The starting design was a 92-residue minibinder that lay with its second and third helices across a DUF7718 family protein from Actinomycetes (the target sequence may be a single domain of it).

Target: MSGQTTPEAQYKPPPESACDVQVLPIELTETDRLHIRMAIYRGKIVDFAIMQLSVRDDGEEVHVARIDCCHGTVHRHQYDRRGRDVYERREIVAIPATDGWEVVDAAYAEASETMFNEWEENLRRWRQ

Starting binder: MSAEIAEIRERVREFAENASEEPRQLAERVEVLAELAIELAAESAAGEIDELERRSAVKFIRKQLKHQLAKAKSPDTEELRRAMEELLDLLQ

Computed backbone of the complex, before any changes:
């Protein structure tokens, strides 16, 4: 077990086989996009990951930023040019271990808005 | 529907070309949403997207349009506001 988690205290979404998994790609510019993956169960988003990707001049696709809800929290990553997460998994909100899907569903709305409106700033941070 | 959305996108592009920095950034975001809506309409017409995927995409587009609309408060964004409202009406 990695250091901070306990299995009994962590939110677990329904198995993916019970969910409708959706991918929504959003082209921001010719070289920049968001990749949104969400798992929907009974009309609620119960798991998600929003990834900002950029294609560099050499054709390499790099990860710029991400908000996701792995390991019991909704958290944000900010990558640098070397691929290191300079935010070190910055927590946005904790997900209750029981009935946490309302927190996840609401957090998706805020996270998608954040990533769509702040993508240029995320890229600027990546370049630094 | 796709043609109507493309006309809205063109109006937004023209607005952006003549706008100061802040309204222009708003317009550029609306342009992204209009492009996504055009692609969605084309995929729907081609039978390449199921209804749940379509609803998820529409929900995203509508949410972001409402957010931009709330930010477009000054008189110099009136044309942009109308374009956003028309796009929202098309994306029911």

The site spanned target strands, carrying D20, Q22, L24, I26, L28 and I36, and a helical face running from A109 to N117. Binder F60 sat between the two, while binder R29, V32, L33 and Q64 gathered around target F116. Every structure and outcome here was predicted by a model, and none was measured in a lab. Each trial was built on the best design so far, called the reference.

## Trial 1: Q68→N

Binder Q68, on helix 3, hydrogen-bonded to target N117. Shortening it to asparagine gave a design far superior by the score, which became the reference. N68 kept the bond, and binder R29 now also packed and hydrogen-bonded against N117, although binder E28 came close to the like-charged target E120. The shorter amide may have let both helices settle around N117.

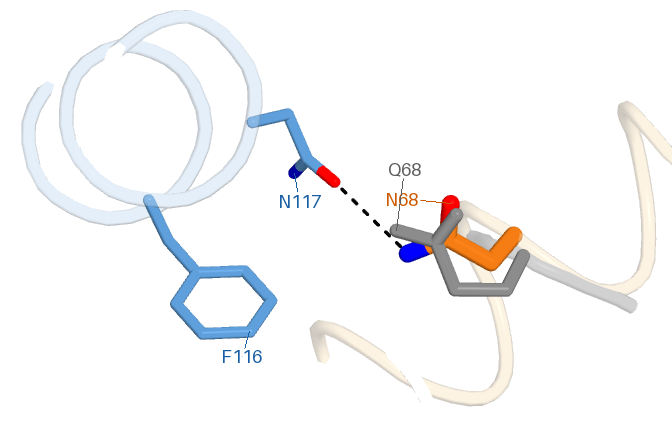
Q68→N beside target F116 and N117, with the old side chain gray, the new one orange and target residues blue. Dashes in these pictures mark polar contacts in a single prediction; the text counts only contacts that most of the models share.

## Trial 2: L33→E and F60→Y

Binder L33 rested on target F116, and binder F60 touched target L24, I26, I36, S112 and F116. The double mutant was far inferior by the score, and the model could not place it with confidence. Both mutations brought polar groups to a largely hydrophobic surface, so either could have been responsible.

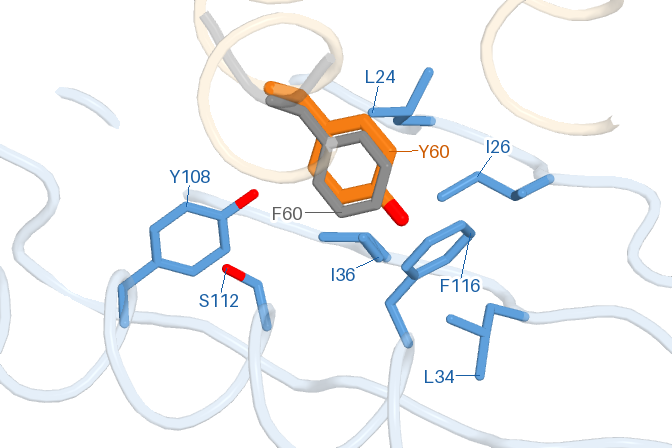
F60→Y, overlaid on the earlier pose, among target L24, I26, I36, S112 and F116.

## Trial 3: V32→L and L36→H

On helix 2, V32 packed against target L28 and F116, while binder L36 only grazed target L24, P25 and I26. By the score, this pair came out far inferior. No reliable pose emerged. Leucine branches farther from the backbone than valine and may have fitted poorly, or histidine may have been too polar for the strand edge.

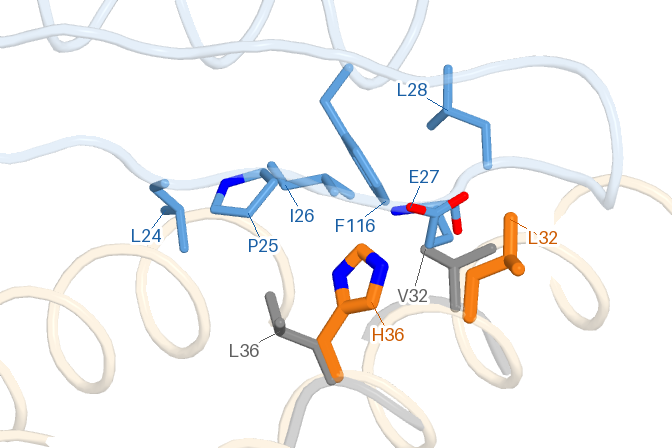
V32→L and L36→H, laid onto the earlier pose, near target L24, P25, I26, L28 and F116.

## Trial 4: E53→R and F60→Y

This trial reversed the charge of binder E53, which lay against target Q22, and added a hydroxyl to F60 in its hydrophobic pocket. The result was far inferior to the reference, with an uncertain binding mode. Tyrosine had now appeared in two such variants, suggesting that the pocket disfavored a buried hydroxyl, though it was never tested alone.

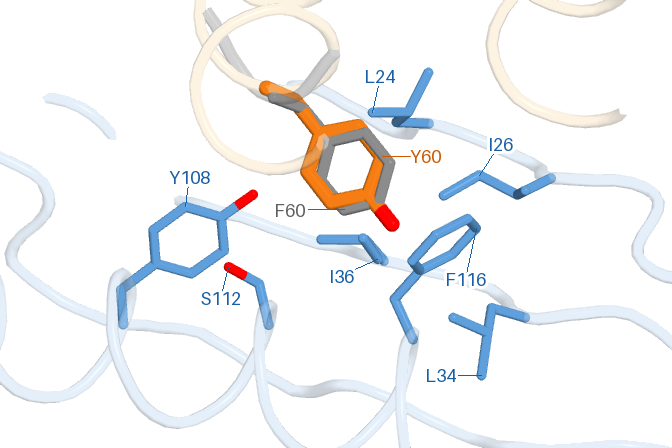
F60→Y, superimposed on the earlier pose, with target L24, I26, I36, Y108 and F116.

## Trial 5: V32→I and K63→H

Binder V32 touched target L28 and F116, and binder K63 packed on target A109 and formed a salt bridge with E113. This combination was superior by the score, and both mutations were carried forward.

I32 kept valine's partners. H63 still packed on A109 and hydrogen-bonded to both its backbone and E113. Elsewhere, binder L36 settled onto target I26, and binder Q64 gained a hydrogen bond to target S112. Isoleucine adds a carbon while keeping valine's branching, and histidine is less flexible than lysine. Either could have made the fit snugger.

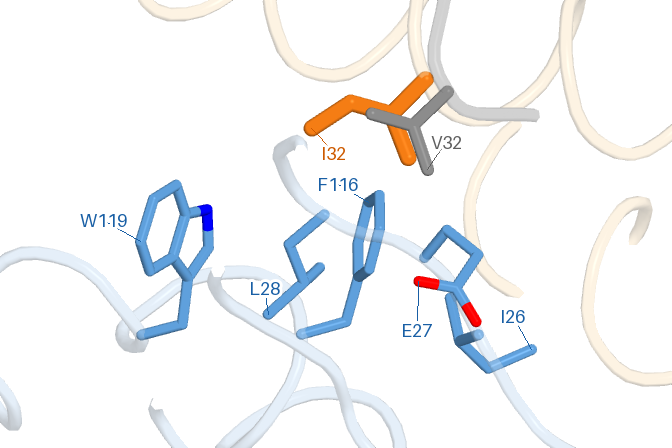
V32→I next to target I26, L28, F116 and W119.

## Trial 6: E31→V

Binder E31, on helix 2, had no steady contact with the target. Valine left the design about level by the score, so the reference stayed. V31 found no partner either, as expected for a position outside the interface. The hydrogen bond from binder R29 to target N117 disappeared without an evident cost.

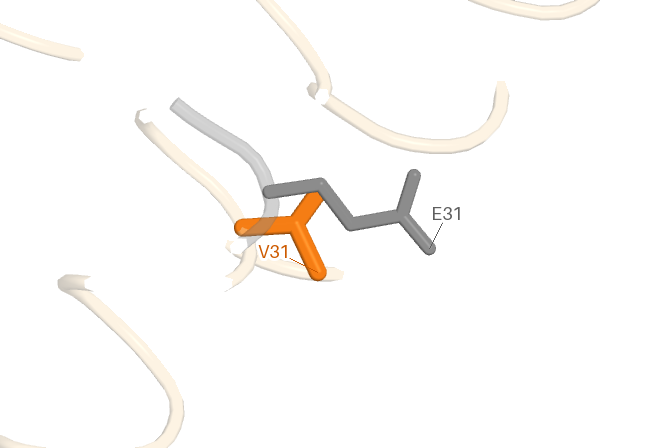
E31→V, with no target residue close enough to be drawn.

## Trial 7: Q64→H

Binder Q64 hydrogen-bonded to target S112 and N117 and packed on F116. With histidine there, the design was far inferior by the score.

H64 kept the S112 bond and packed on target S112, E113 and F116, but did not bond to N117, which binder H67 picked up instead. H67 lost its bond to E113, binder H63 lost its bond to the A109 backbone, and binder F60 lost touch with S112. The rigid ring probably could not reproduce glutamine's bridge and disturbed its neighbors.

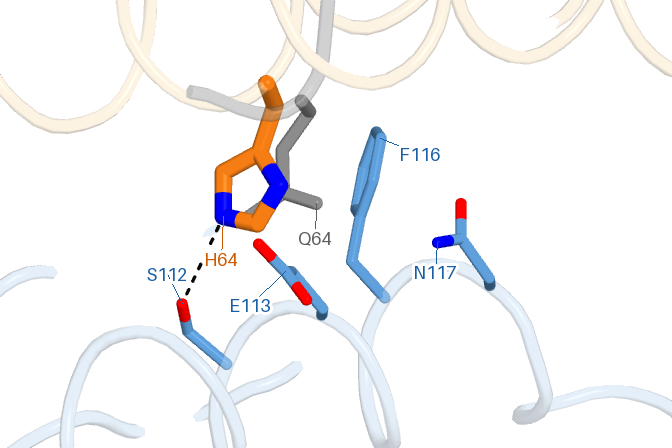
Q64→H among target S112, E113, F116 and N117.

## Trial 8: R29→Q and L36→A

Binder R29 packed on target F116 and N117 and hydrogen-bonded to the latter, while binder L36 leaned on target I26. Shortening both proved far inferior and left no dependable pose. Helix 2 had probably lost support on the target's helix, its strands, or both.

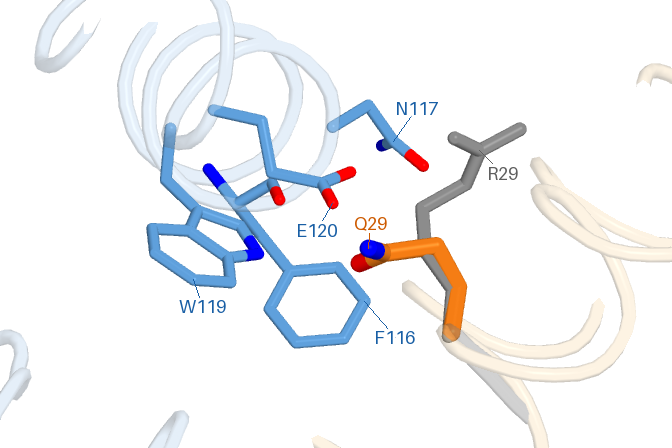
R29→Q, placed on the earlier pose, near target F116, N117, W119 and E120.

## Trial 9: I32→F

Binder I32 sat against target L28 and F116. The score rated phenylalanine far inferior here, and the model no longer settled on a pose. Since this single mutation kept the position hydrophobic, size and shape were the likely problem.

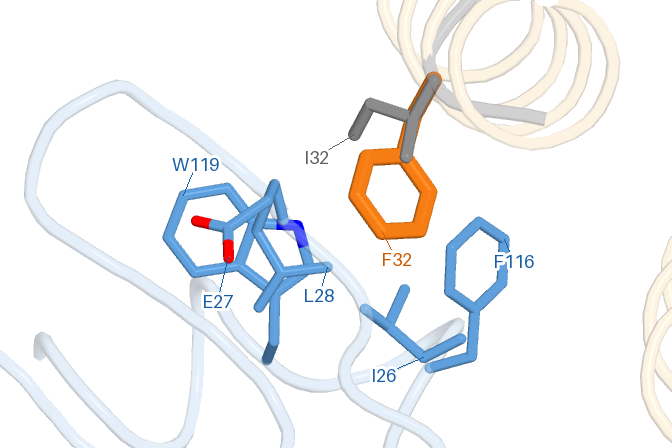
I32→F, overlaid on the earlier pose, with target I26, L28, F116 and W119.

## Trial 10: R29→L and L52→S

Binder R29 lay on target F116 and N117, and binder L52 covered target D20, Q22 and I40 toward the other end of the site. Together, the mutations were far inferior by the score. The binder's placement became uncertain. Leucine cannot make arginine's hydrogen bond and serine offers little packing surface, so both ends may have loosened.

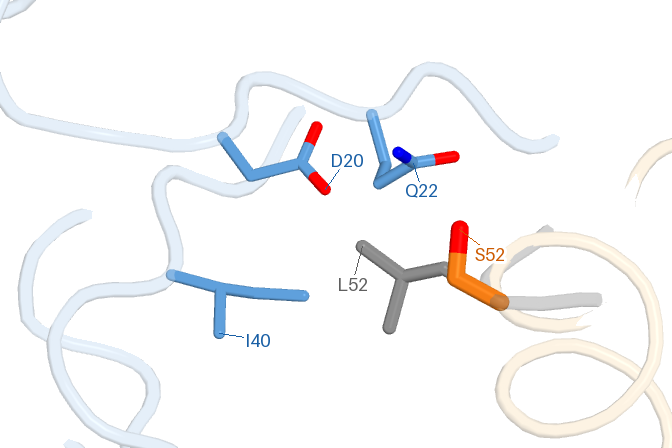
L52→S, laid onto the earlier pose, beside target D20, Q22 and I40.

## Trial 11: A45→E

Binder A45, on helix 2, made no lasting contact with the target. The glutamate variant was essentially tied with the reference and was not kept. E45 also stayed clear of the target, which presumably explained why its charge mattered so little.

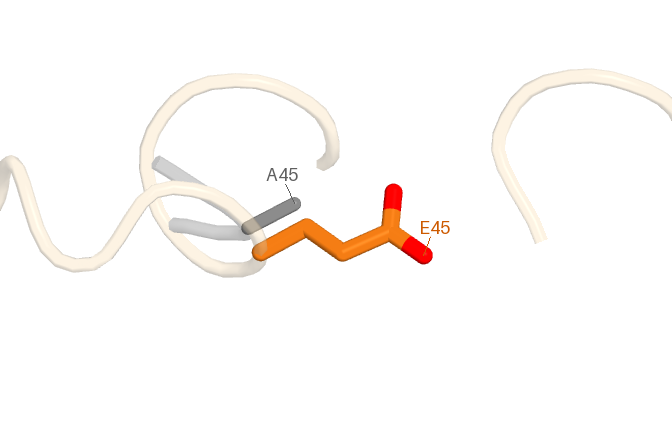
A45→E, with no target residue near enough to show.

## Trial 12: Q25→R and S56→V

Binder Q25 had no consistent target partner, and binder S56 touched target M38. By the score, the pair was superior, and it became the new reference.

R25 formed salt bridges with target E120 and E121, while V56 packed on target Q22 as well as M38. Arginine suits that acidic patch and may have offset the nearby binder E28, and valine offers methionine a more hydrophobic partner than serine does. Neither mutation was tested separately, so their shares remained unknown.

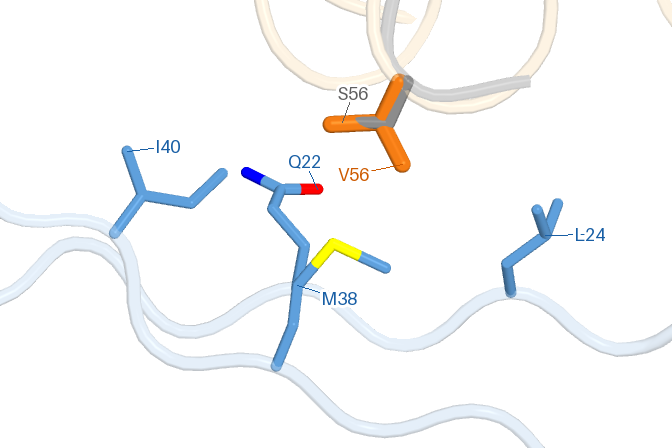
S56→V among target Q22, L24, M38 and I40.

## Trial 13: H63→K and Q64→A

Binder H63 hydrogen-bonded to target E113 and the A109 backbone, and binder Q64 bridged target S112 and N117 while touching F116. Restoring lysine and trimming the glutamine made the design far inferior by the score.

K63 regained its salt bridge with E113 and packed on A109 and E113, but lacked the backbone bond. A64 kept only the F116 contact, and binder V56 slipped off target Q22. Lysine had been tolerated in earlier references, so losing the glutamine bridge was the likelier cause, consistent with trial 7.

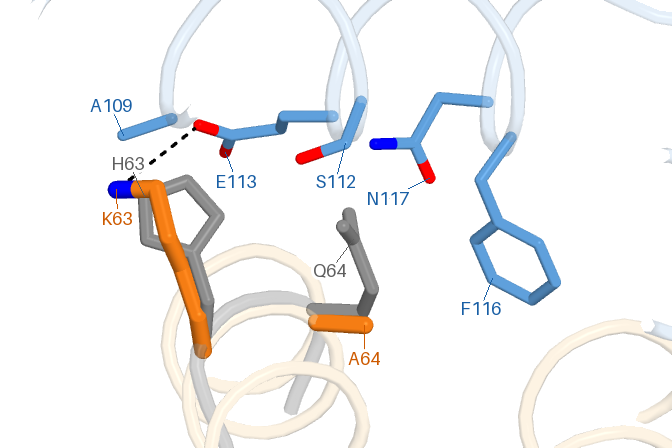
H63→K and Q64→A facing target A109, S112, E113, F116 and N117.

## Trial 14: I32→K and V56→F

Binder I32 contacted target L28 and F116, and binder V56 contacted target Q22 and M38. This variant was far inferior to the reference, with no convincing docked arrangement. A charge between hydrophobic residues could have explained that, as could a large ring where valine had fitted.

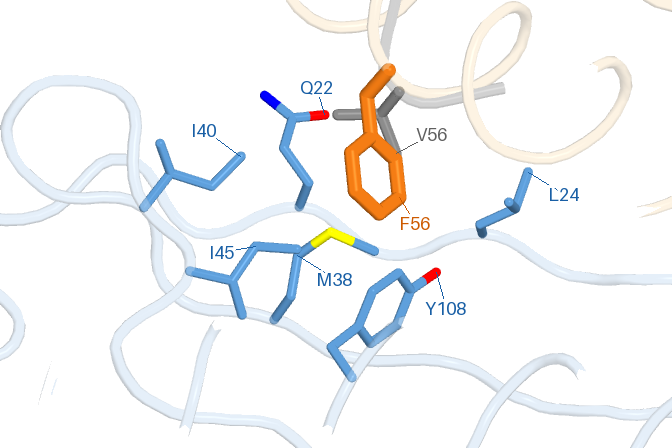
V56→F, superimposed on the earlier pose, near target Q22, L24, M38, I40 and Y108.

## Trial 15: F60→I and H67→R

Binder F60 spanned the pocket from target L24, I26 and I36 to S112 and F116, while binder H67 packed and hydrogen-bonded against target E113. The score put this pair far below the reference, and its pose was unreliable. Isoleucine may have underfilled the pocket, or arginine may have been too long despite having the charge to complement E113.

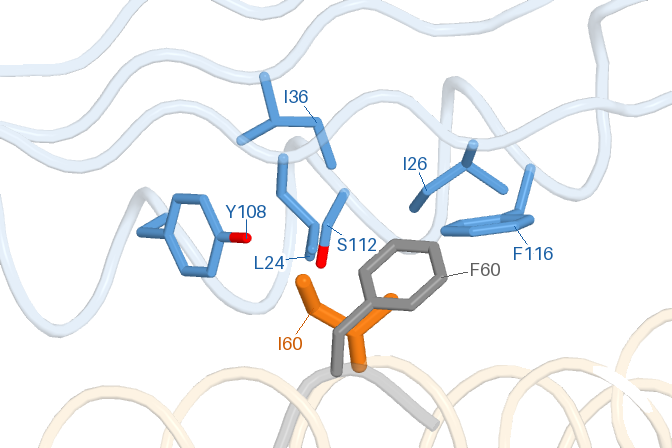
F60→I among target L24, I26, I36, Y108, S112 and F116.

## Trial 16: R29→L and N68→S

Binder R29 and N68 both hydrogen-bonded to target N117, and R29 also packed on it and on F116. Replacing the two gave a design far inferior by the score, which the model could not dock confidently. Leucine has no polar tip and serine may have been too short, so N117 probably lost support from both helices.

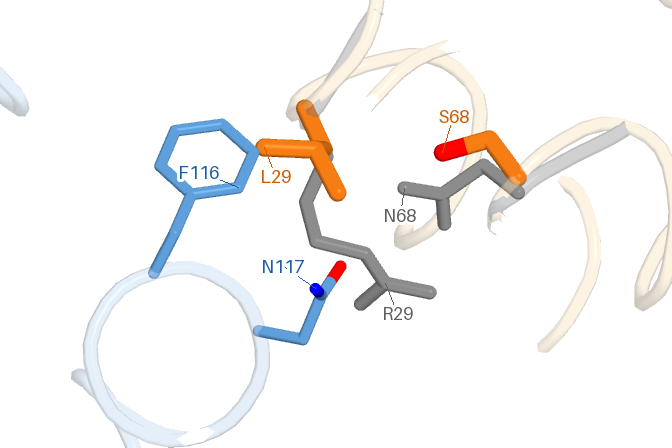
R29→L and N68→S, placed on the earlier pose, beside target F116 and N117.

## Trial 17: I32→R

Binder I32 was still nestled against target L28 and F116. Arginine in its place was far inferior by the score. The binder took a different pose, in which R32 formed a salt bridge with target E113. The hydrophobic spot apparently could not accommodate a long, charged side chain, and the new ion pair did not compensate.

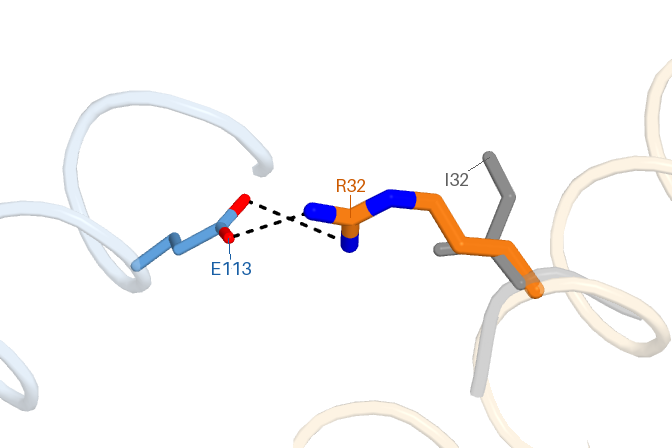
I32→R with target E113, with the old binder laid onto the new pose.

## The final design and what the target wants

The best design overall came from trial 12 and carried Q25→R, V32→I, S56→V, K63→H and Q68→N. It was far superior to the start by the score, with a confidently predicted interface.

Final binder: MSAEIAEIRERVREFAENASEEPRRLAERVEILAELAIELAAESAAGEIDELERRVAVKFIRHQLKHNLAKAKSPDTEELRRAMEELLDLLQ

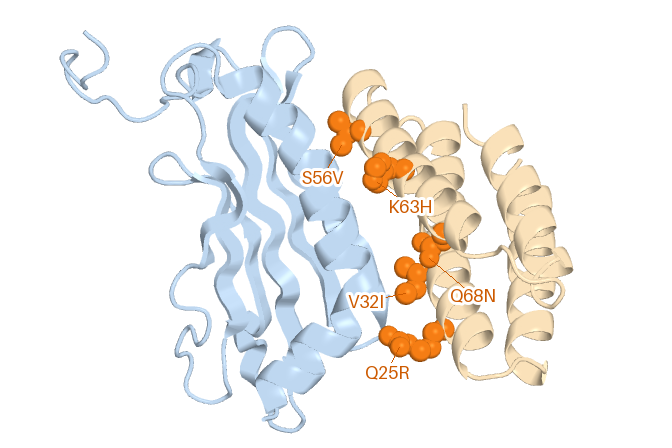
The whole final complex, with the target pale blue, the binder pale orange and the side chains that differ from the start as orange spheres.

The predictions favored a closely fitted hydrophobic center. Binder F60 filled the pocket between the target's strands and helix, and a beta-branched residue at binder position 32, isoleucine in the best design, met target L28 and F116. Binder L33, L36, L52 and V56 extended that packing, though their individual contributions were never isolated.

Along the target's helix, the predictions favored polar side chains of the right reach: binder Q64 bridging target S112 and N117, binder N68 and R29 at N117, and binder H63 and H67 at target E113. Binder R25 supplied a positive charge for target E120 and E121. Binder positions 31 and 45, outside the interface, made little difference with the residues tried.

The clearest things to avoid were an aromatic ring or a long, charged side chain at binder position 32, and histidine at 64. Every variant that replaced binder F60 or R29 also fared much worse, although always alongside a second mutation, so the predictions favored leaving both in place.